Designing a nanobody against an AsnC/Lrp ligand binding domain

Our target is the transcription regulator AsnC/Lrp ligand binding domain-containing protein from the TACK group.

Here is its sequence: MPSAYVMFNVSSGSEDLILEKLRSIPEVQEACFSYGIYDLVVKIKTDSMEQLKELVSHRLRTMTNVISTLTLIQVEQTKIIVNT

And here is the starting nanobody, numbered straight along the chain: QVQLVESGGGLVQAGGSLRLSCAASGLTFGIYDMAWFRRAPGKEREFVAAISPVFGPTYYADSVKGRFTISRDHAKNTVSLQMNSLRPEDTAVYYCAAIYRRGRDLSFEPSAVDYWGQGTRVTVSA

Predicted structure:
């Protein structure tokens, strides 16, 4: 199942409201406040890459008071066999 | 409903080690700060350790830093407390706790806890 981390910059004072909305989304596995350049971080997991792109583009990025997002899609790790 | 079930308590000699585990059910594990508190006989509950979701910052009471390690396993919905170099003053009932943080300010006061476990007894003999 595809997964991603999405980091959010939000309008000042809206952090709690937006975090609550994010925590109510079924695809959200983890969600927390972040410090530094971004305000919030979530981990999402979906049934398909198409659903992941739809969630990010049309549901998360478009939320009221969201200024910007950074999405880090988790790619399948290449396994390296180190035996003889 | 929400349940937090602690295990791993027991009797151990000073200098020994014990690992506590807390199984969480009935809550979305990834949106709570998970914590351990303890209550020694005749005392109030006090904070021991906590771990936050996602990138998992950890927090410790000064009295346990360097001796105790909190960890979480999201796949198993468990939080653990590895207790090393145990002292008689670590004798207490240890409680798993779940805290639904609503603001950036960190508060590990007992009044901030949303869900408590039943507790597991740890006795450290001299």
């Amino acid at each position: 199942m595809p997964s991603a981390y999405v980091m959010f910059n939000v309008s000042s004072g809206s952090e709690d409201l937006i975090l609550e909305k994010l925590r109510s989304i079924p695809e959200v596995q983890e969600a927390c406040f972040s410090y530094g350049i971004y305000d919030l971080v979530v981990k999402i997991k979906t049934d398909s890459m198409e659903q992941l792109k739809e969630l990010v583009s049309h549901r998360l990025r478009t939320m009221t008071n969201v200024i910007s997002t950074l999405t880090l899609i988790q790619v399948e790790q290449t396994k390296i066999i180190v035996n003889t | 409903q929400v349940q937090l079930v602690e295990s791993g308590g027991g009797l151990v000699q000073a200098g020994g080690s014990l690992r506590l585990s807390c199984a969480a059910s009935g809550l979305t594990f990834g949106i709570y700060d998970m914590a351990w508190f303890r209550r020694a006989p005749g005392k109030e509950r006090e904070f021991v350790a906590a771990i936050s979701p996602v990138f998992g910052p950890t927090y410790y009471a000064d009295s346990v830093k360097g001796r105790f390690t909190i960890s979480r396993d999201h796949a198993k919905n468990t939080v653990s407390l590895q207790m090393n170099s145990l002292r008689p003053e670590d004798t207490a009932v240890y409680y798993c706790a779940a805290i639904y943080r609503r603001g950036r300010d960190l508060s590990f006061e007992p009044s901030a806890v949303d869900y408590w476990g039943q507790g597991t007894r740890v006795t450290v003999s001299a």

Every structure and outcome we discuss is a computer prediction, and none has been measured.

Our first trial is I31F, in the binder's CDR1, and predicted affinity increases. The isoleucine rests against just one target residue, R23. The phenylalanine reaches L19, L22, V28 and A31 as well, so it seems to fill a greasy hollow between helix and strand. That apparently outweighs two contacts lost by the binder's Y100 and R101. This variant becomes the working design, the best so far, on which the next mutation is made.

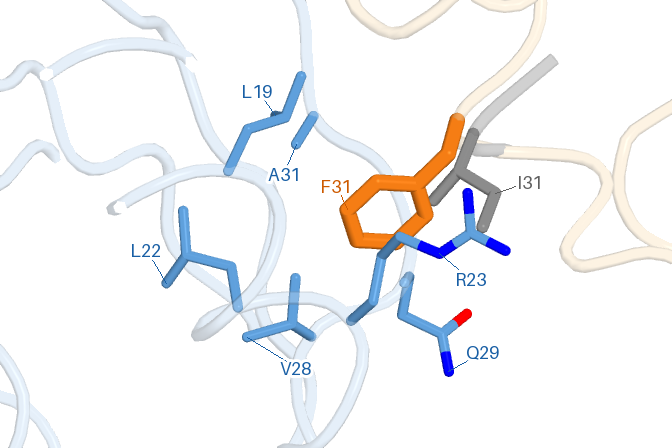
I31F, with the old side chain in gray, the new one in orange, and target residues including L19, R23 and V28 in blue. Only one of the repeated predictions is pictured each time, with dashes for its possible hydrogen bonds; the discussion ignores those that don't recur across predictions.

Next comes T28V, also in CDR1, and the modelled interaction is essentially unchanged. The threonine only grazes the target's R23, and the valine makes no lasting contact. A salt bridge appears between the binder's framework R72 and the target's E30, without evident benefit. We keep the threonine.

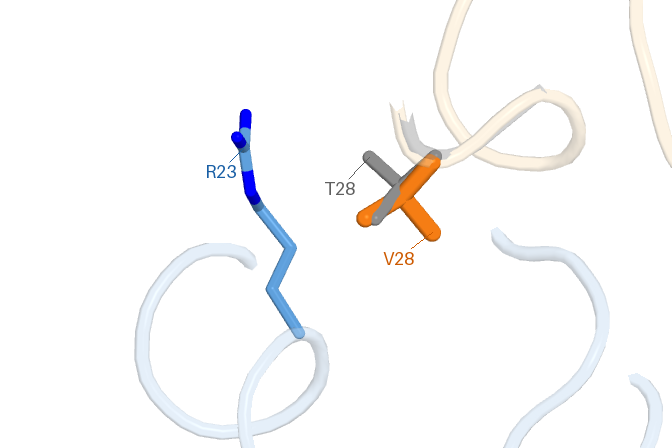
T28V beside the target's R23.

Now two CDR3 mutations together, D105W and L106N. Predicted affinity drops sharply. Both original residues brush the target's Y35; afterwards the tryptophan lies against it and the asparagine loses touch. Those contacts don't explain so large a loss, and we can't divide the blame. Neither mutation stays.

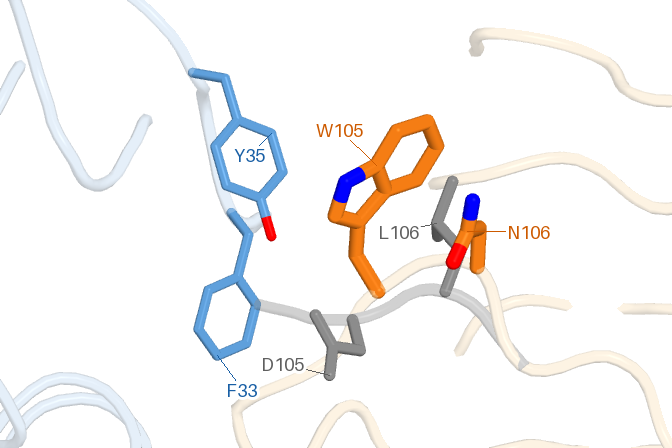
D105W and L106N near the target's F33 and Y35, with the old binder laid onto the new pose.

Back in CDR1, T28Q outperforms the working design in silico. Where threonine hardly reaches the target's R23, glutamine lies along it and hydrogen bonds to both its side chain and its backbone. Length and a polar tip probably matter here, since valine offers neither. We carry Q28 forward.

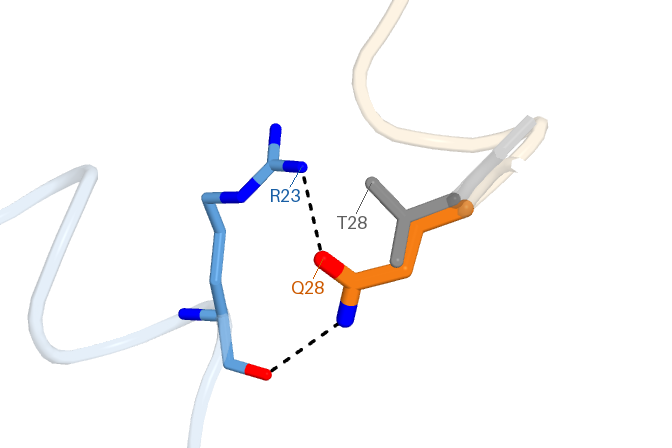
T28Q with the target's R23.

With F31D, the modelled interaction gets much weaker. No reliable pose emerges, so we have no new contacts to read. The mutation removes the binder's ring from among the target's L19, L22 and V28, and burying a charge in its place would likely be costly.

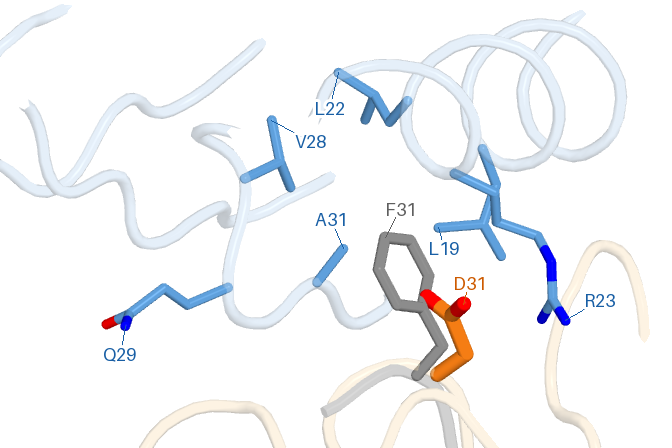
F31D laid onto the earlier design's pose, among the target's L19, L22, R23 and V28.

What about F31L? It also underperforms badly in silico, and the binder can't be placed with confidence. Leucine is hydrophobic, so greasiness alone seems insufficient. With the isoleucine result, this suggests that the hollow prefers a broad, flat ring. F31 stays.

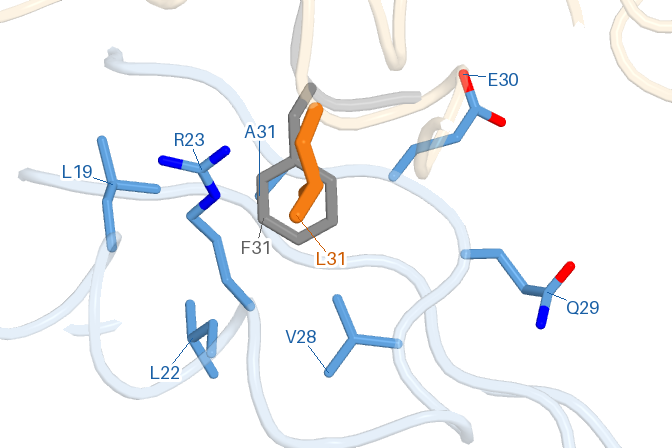
F31L with the target's L19, R23, V28 and A31.

The next trial is G103V in CDR3, and the modelled interaction gets stronger. The glycine's backbone hydrogen bond to the target's D16 goes, and the valine only skims F33 and Y35. The gains lie elsewhere: the binder's R104 adds a hydrogen bond to the backbone of target G36 and presses against D39, while the binder's V54 meets target C32. Perhaps valine stiffens the loop in a useful shape. It joins the working design.

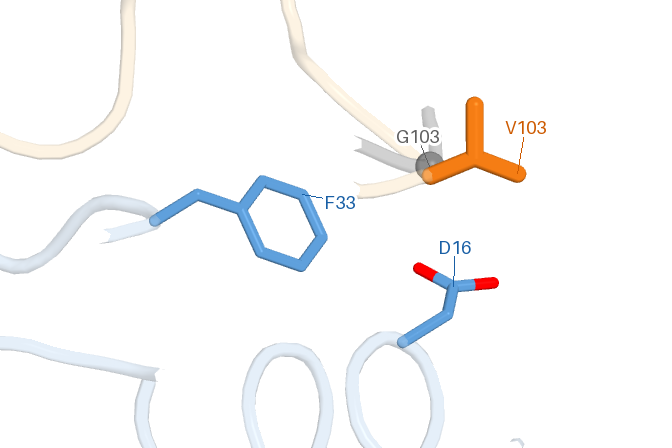
G103V near the target's D16 and F33.

Moving to CDR2, P53H causes a large decrease in predicted affinity. The proline sits against the target's C32, whereas the histidine variant has no dependable pose. A bigger, more polar ring may not fit against that strand, or the loop may need proline's rigidity. We keep P53.

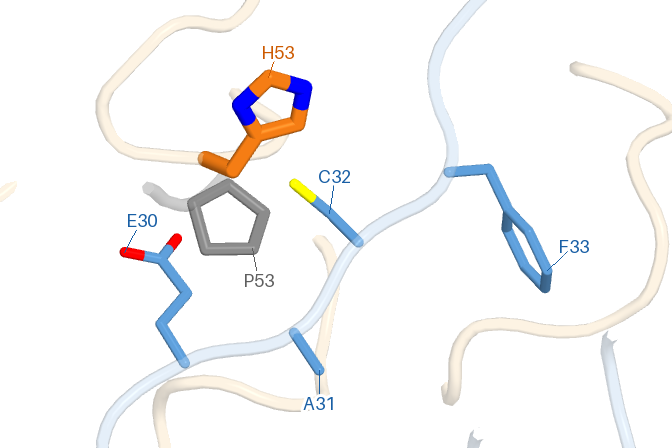
P53H along the target's E30, A31, C32 and F33.

Then we pair G30S in CDR1 with V103R in CDR3, and the variant falls far behind in silico. Beforehand, G30 shares a backbone-to-backbone hydrogen bond with the target's A31, and V103 lightly touches the target's F33 and Y35. Afterwards the placement is uncertain, and this trial alone can't tell us which mutation is responsible. Both are dropped.

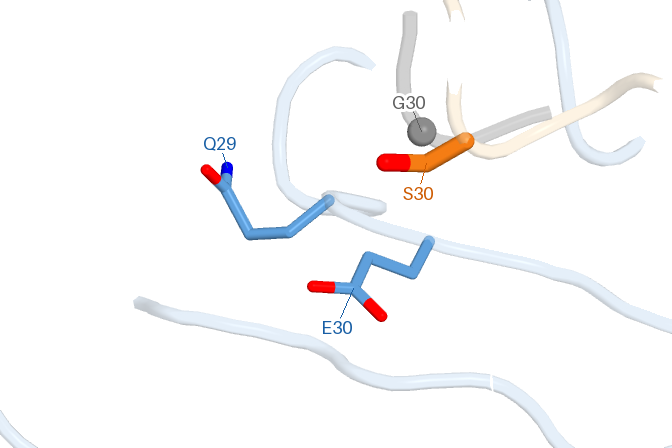
G30S next to the target's Q29 and E30.

R102K, in CDR3, leaves predicted affinity about where it was. The arginine leans on the target's D16, and the lysine makes only glancing contact with D16 and F33. Either the shared positive charge is enough, or this side chain contributes little. The working design retains arginine.

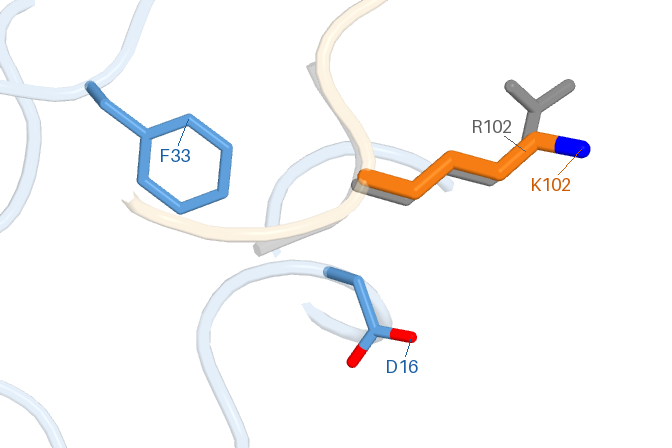
R102K with the target's D16 and F33.

Here is G30S by itself, and the modelled interaction is far weaker, with no trustworthy pose. So the serine is enough to account for the paired result, and V103R remains unjudged. Glycine probably lets the binder's backbone come close enough to bond with the target's A31, or adopt a bend that other residues resist. G30 stays.

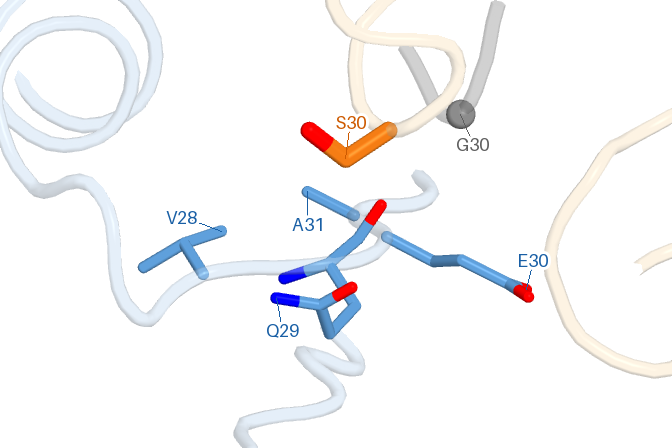
G30S beside the target's V28, Q29, E30 and A31.

In CDR2 we try V54L, and predicted affinity decreases. The valine nestles among the target's Y5, E30, A31, C32 and V41. Leucine keeps those neighbours and the backbone hydrogen bond to E30, and adds V42 and K43. Meanwhile, the binder's R104 rearranges its contacts and its L106 leaves the target's Y35. The extra bulk may shift the binder on the sheet, so touching more residues need not help. We stay with valine.

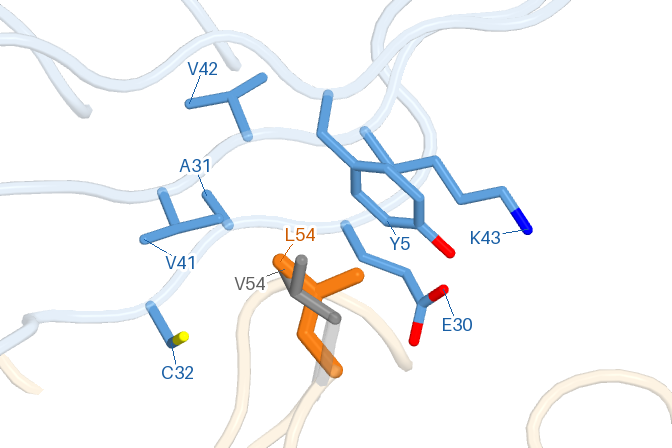
V54L among target residues including Y5, C32, V41 and K43.

F31W, back in CDR1, underperforms in silico. Tryptophan touches the same target residues as phenylalanine, but the binder's Q28 loses its bond to the backbone of target R23, and its R102 comes away from target D16, though other contacts form. My reading is that an aromatic ring preserves the pose, while the larger one fits less comfortably. We keep phenylalanine.

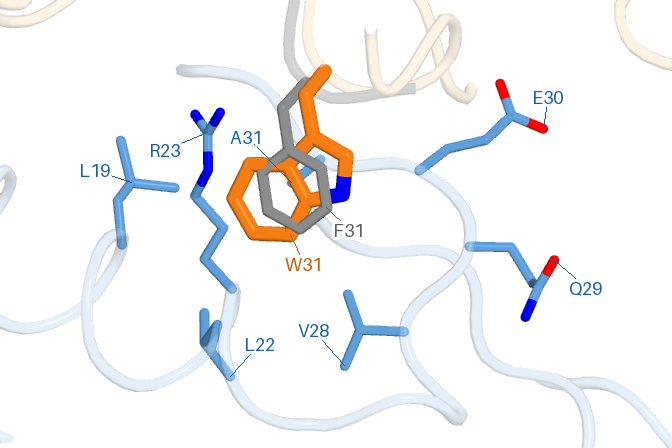
F31W with the target's L19, L22, R23 and V28.

Now G30N in CDR1 comes with Y100L in CDR3, and predicted affinity falls steeply, leaving no credible pose. In the working design, Y100 lies against the target's L19 and R23 and hydrogen bonds to E20, a bond leucine's side chain cannot make. But losing G30 could be enough, as serine suggests, so we can't judge Y100L separately. Neither is kept.

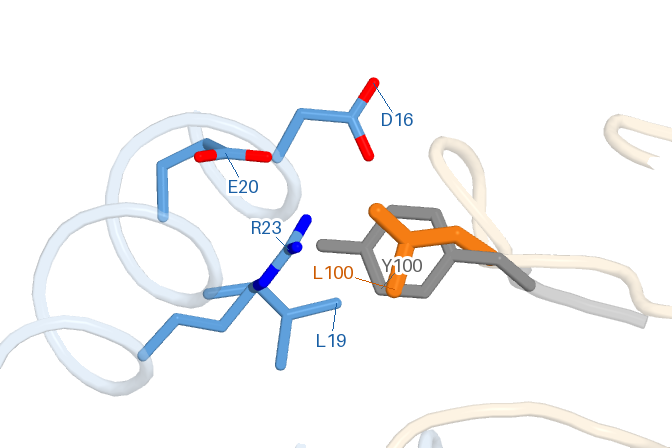
Y100L facing the target's D16, L19, E20 and R23.

F55Y adds a hydroxyl in CDR2, and the modelled interaction weakens greatly. Phenylalanine sits on a largely nonpolar patch formed by the target's Y5, M7 and V41. With tyrosine, no convincing pose is found. The hydroxyl plausibly lacks either room or a hydrogen bonding partner, and we keep F55.

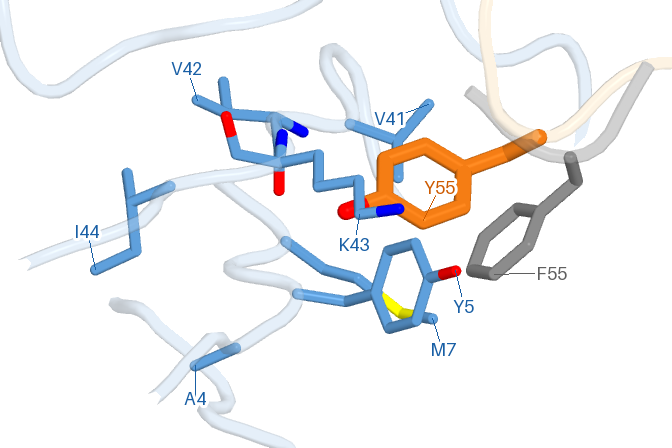
F55Y laid onto the earlier design's pose, near the target's Y5, M7 and V41.

Combining F55Y with R104S in CDR3 likewise does far worse in silico, with the pose unresolved. Serine gives up an arginine that lies against the target's F33 and Y35, forms a salt bridge with D39, and bonds to the backbone of S34, G36 and Y38. Since F55Y is so damaging alone, we can't assign a cost to R104S. The working design stands.

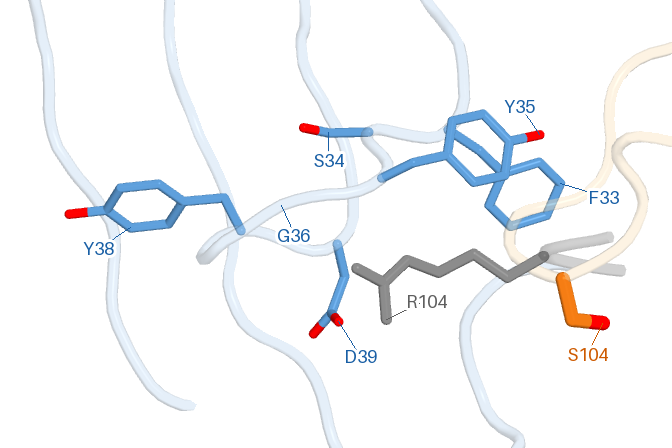
R104S laid onto the earlier design's pose, by the target's F33, Y35 and D39.

Next we combine Q28T in CDR1 with S52L in CDR2, and predicted affinity increases. Returning to threonine gives up glutamine's hydrogen bonds to the target's R23, although the backbone of the binder's F31 now bonds to that residue. At position 52, serine has no stable partner, while leucine settles against the target's Y35. That new hydrophobic contact is a plausible explanation, given that glutamine beat threonine earlier, but S52L is not tested alone. Both mutations go forward.

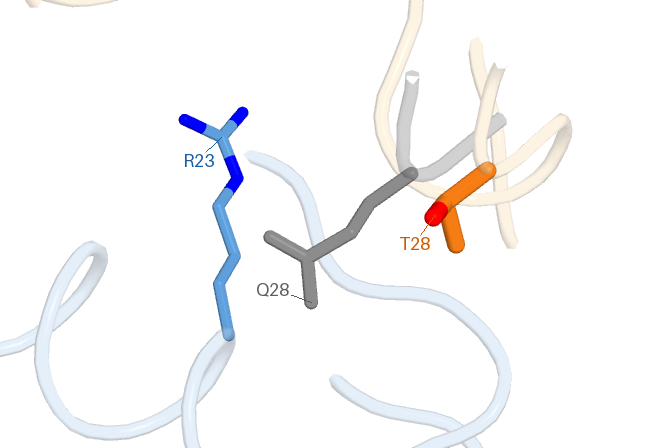
Q28T beside the target's R23.

With R104Y, the modelled interaction becomes much weaker, and the binder has no well-defined placement. Tyrosine could in principle lie against the target's F33 and Y35, as arginine does, but it cannot replace the salt bridge to D39. This single mutation suggests that arginine's charge and shape matter here, so R104 stays.

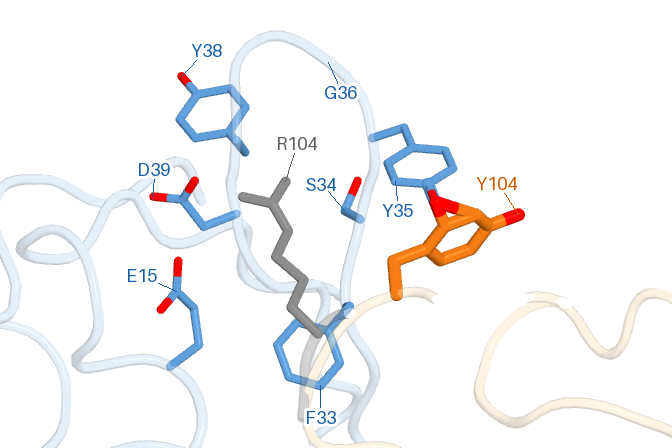
R104Y among target residues including F33, S34, Y35 and D39.

Also in CDR3, Y100R lowers predicted affinity by a wide margin. The tyrosine hydrogen bonds to the target's E20 and rests against E20 and R23. Arginine makes a salt bridge with E20, but also brings its positive charge close to R23, and that repulsion may outweigh the gain. The binder's R101 also loses its backbone bond to R23, and its F55 loses touch with target M7. We keep tyrosine.

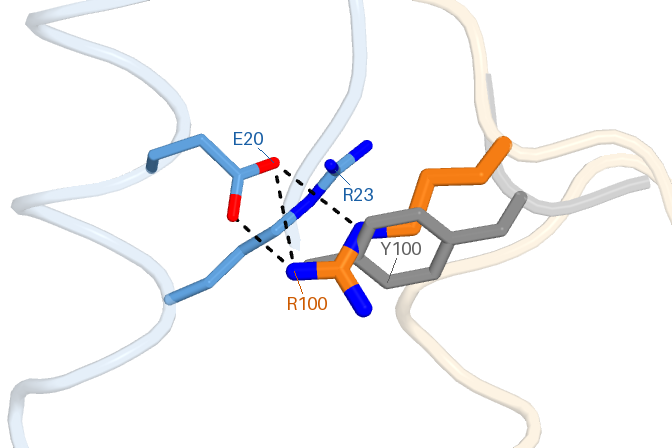
Y100R with the target's E20 and R23.

The best design overall therefore carries I31F, S52L and G103V, with position 28 back at threonine. It far outperforms the start in silico, and its interface is predicted with confidence.

Here is its sequence: QVQLVESGGGLVQAGGSLRLSCAASGLTFGFYDMAWFRRAPGKEREFVAAILPVFGPTYYADSVKGRFTISRDHAKNTVSLQMNSLRPEDTAVYYCAAIYRRVRDLSFEPSAVDYWGQGTRVTVSA

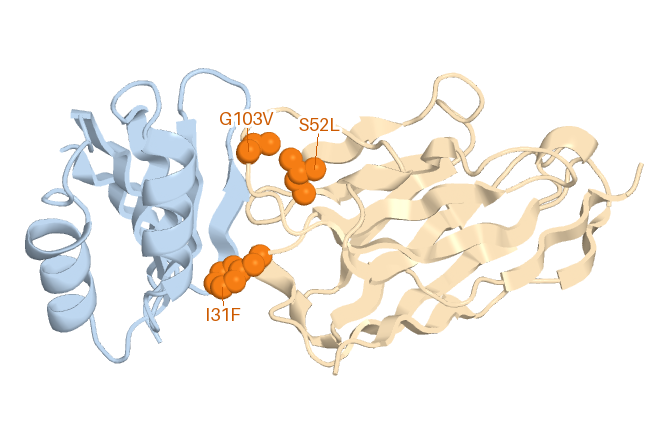
The whole final complex, with the target in pale blue, the binder in pale orange, and the side chains that differ from the start as orange spheres.

So what does this target want from a binder? In CDR1, the predictions favor glycine at 30, bonded backbone to backbone with the target's A31, and phenylalanine at 31, in the hollow by the target's R23 and V28. Glutamine at 28 helps in one setting, but the best design does without it.

In CDR2, they favor closely fitted hydrophobic side chains: proline at 53 against the target's C32, and valine at 54 and phenylalanine at 55 on the sheet around its Y5 and V41. Leucine at 52, against the target's Y35, probably belongs with them. In CDR3, they favor tyrosine at 100 between the target's oppositely charged E20 and R23, valine over glycine at 103, and arginine at 104, reaching past the target's F33 and Y35 to D39.

The predictions argue against adding a side chain at 30, replacing the ring at 31 with something smaller, larger or charged, adding bulk at 53 or 54, putting a hydroxyl on 55, or combining D105W with L106N. And they favor positive charge at 104 but not at 100, where the target's acidic partner has an arginine right beside it.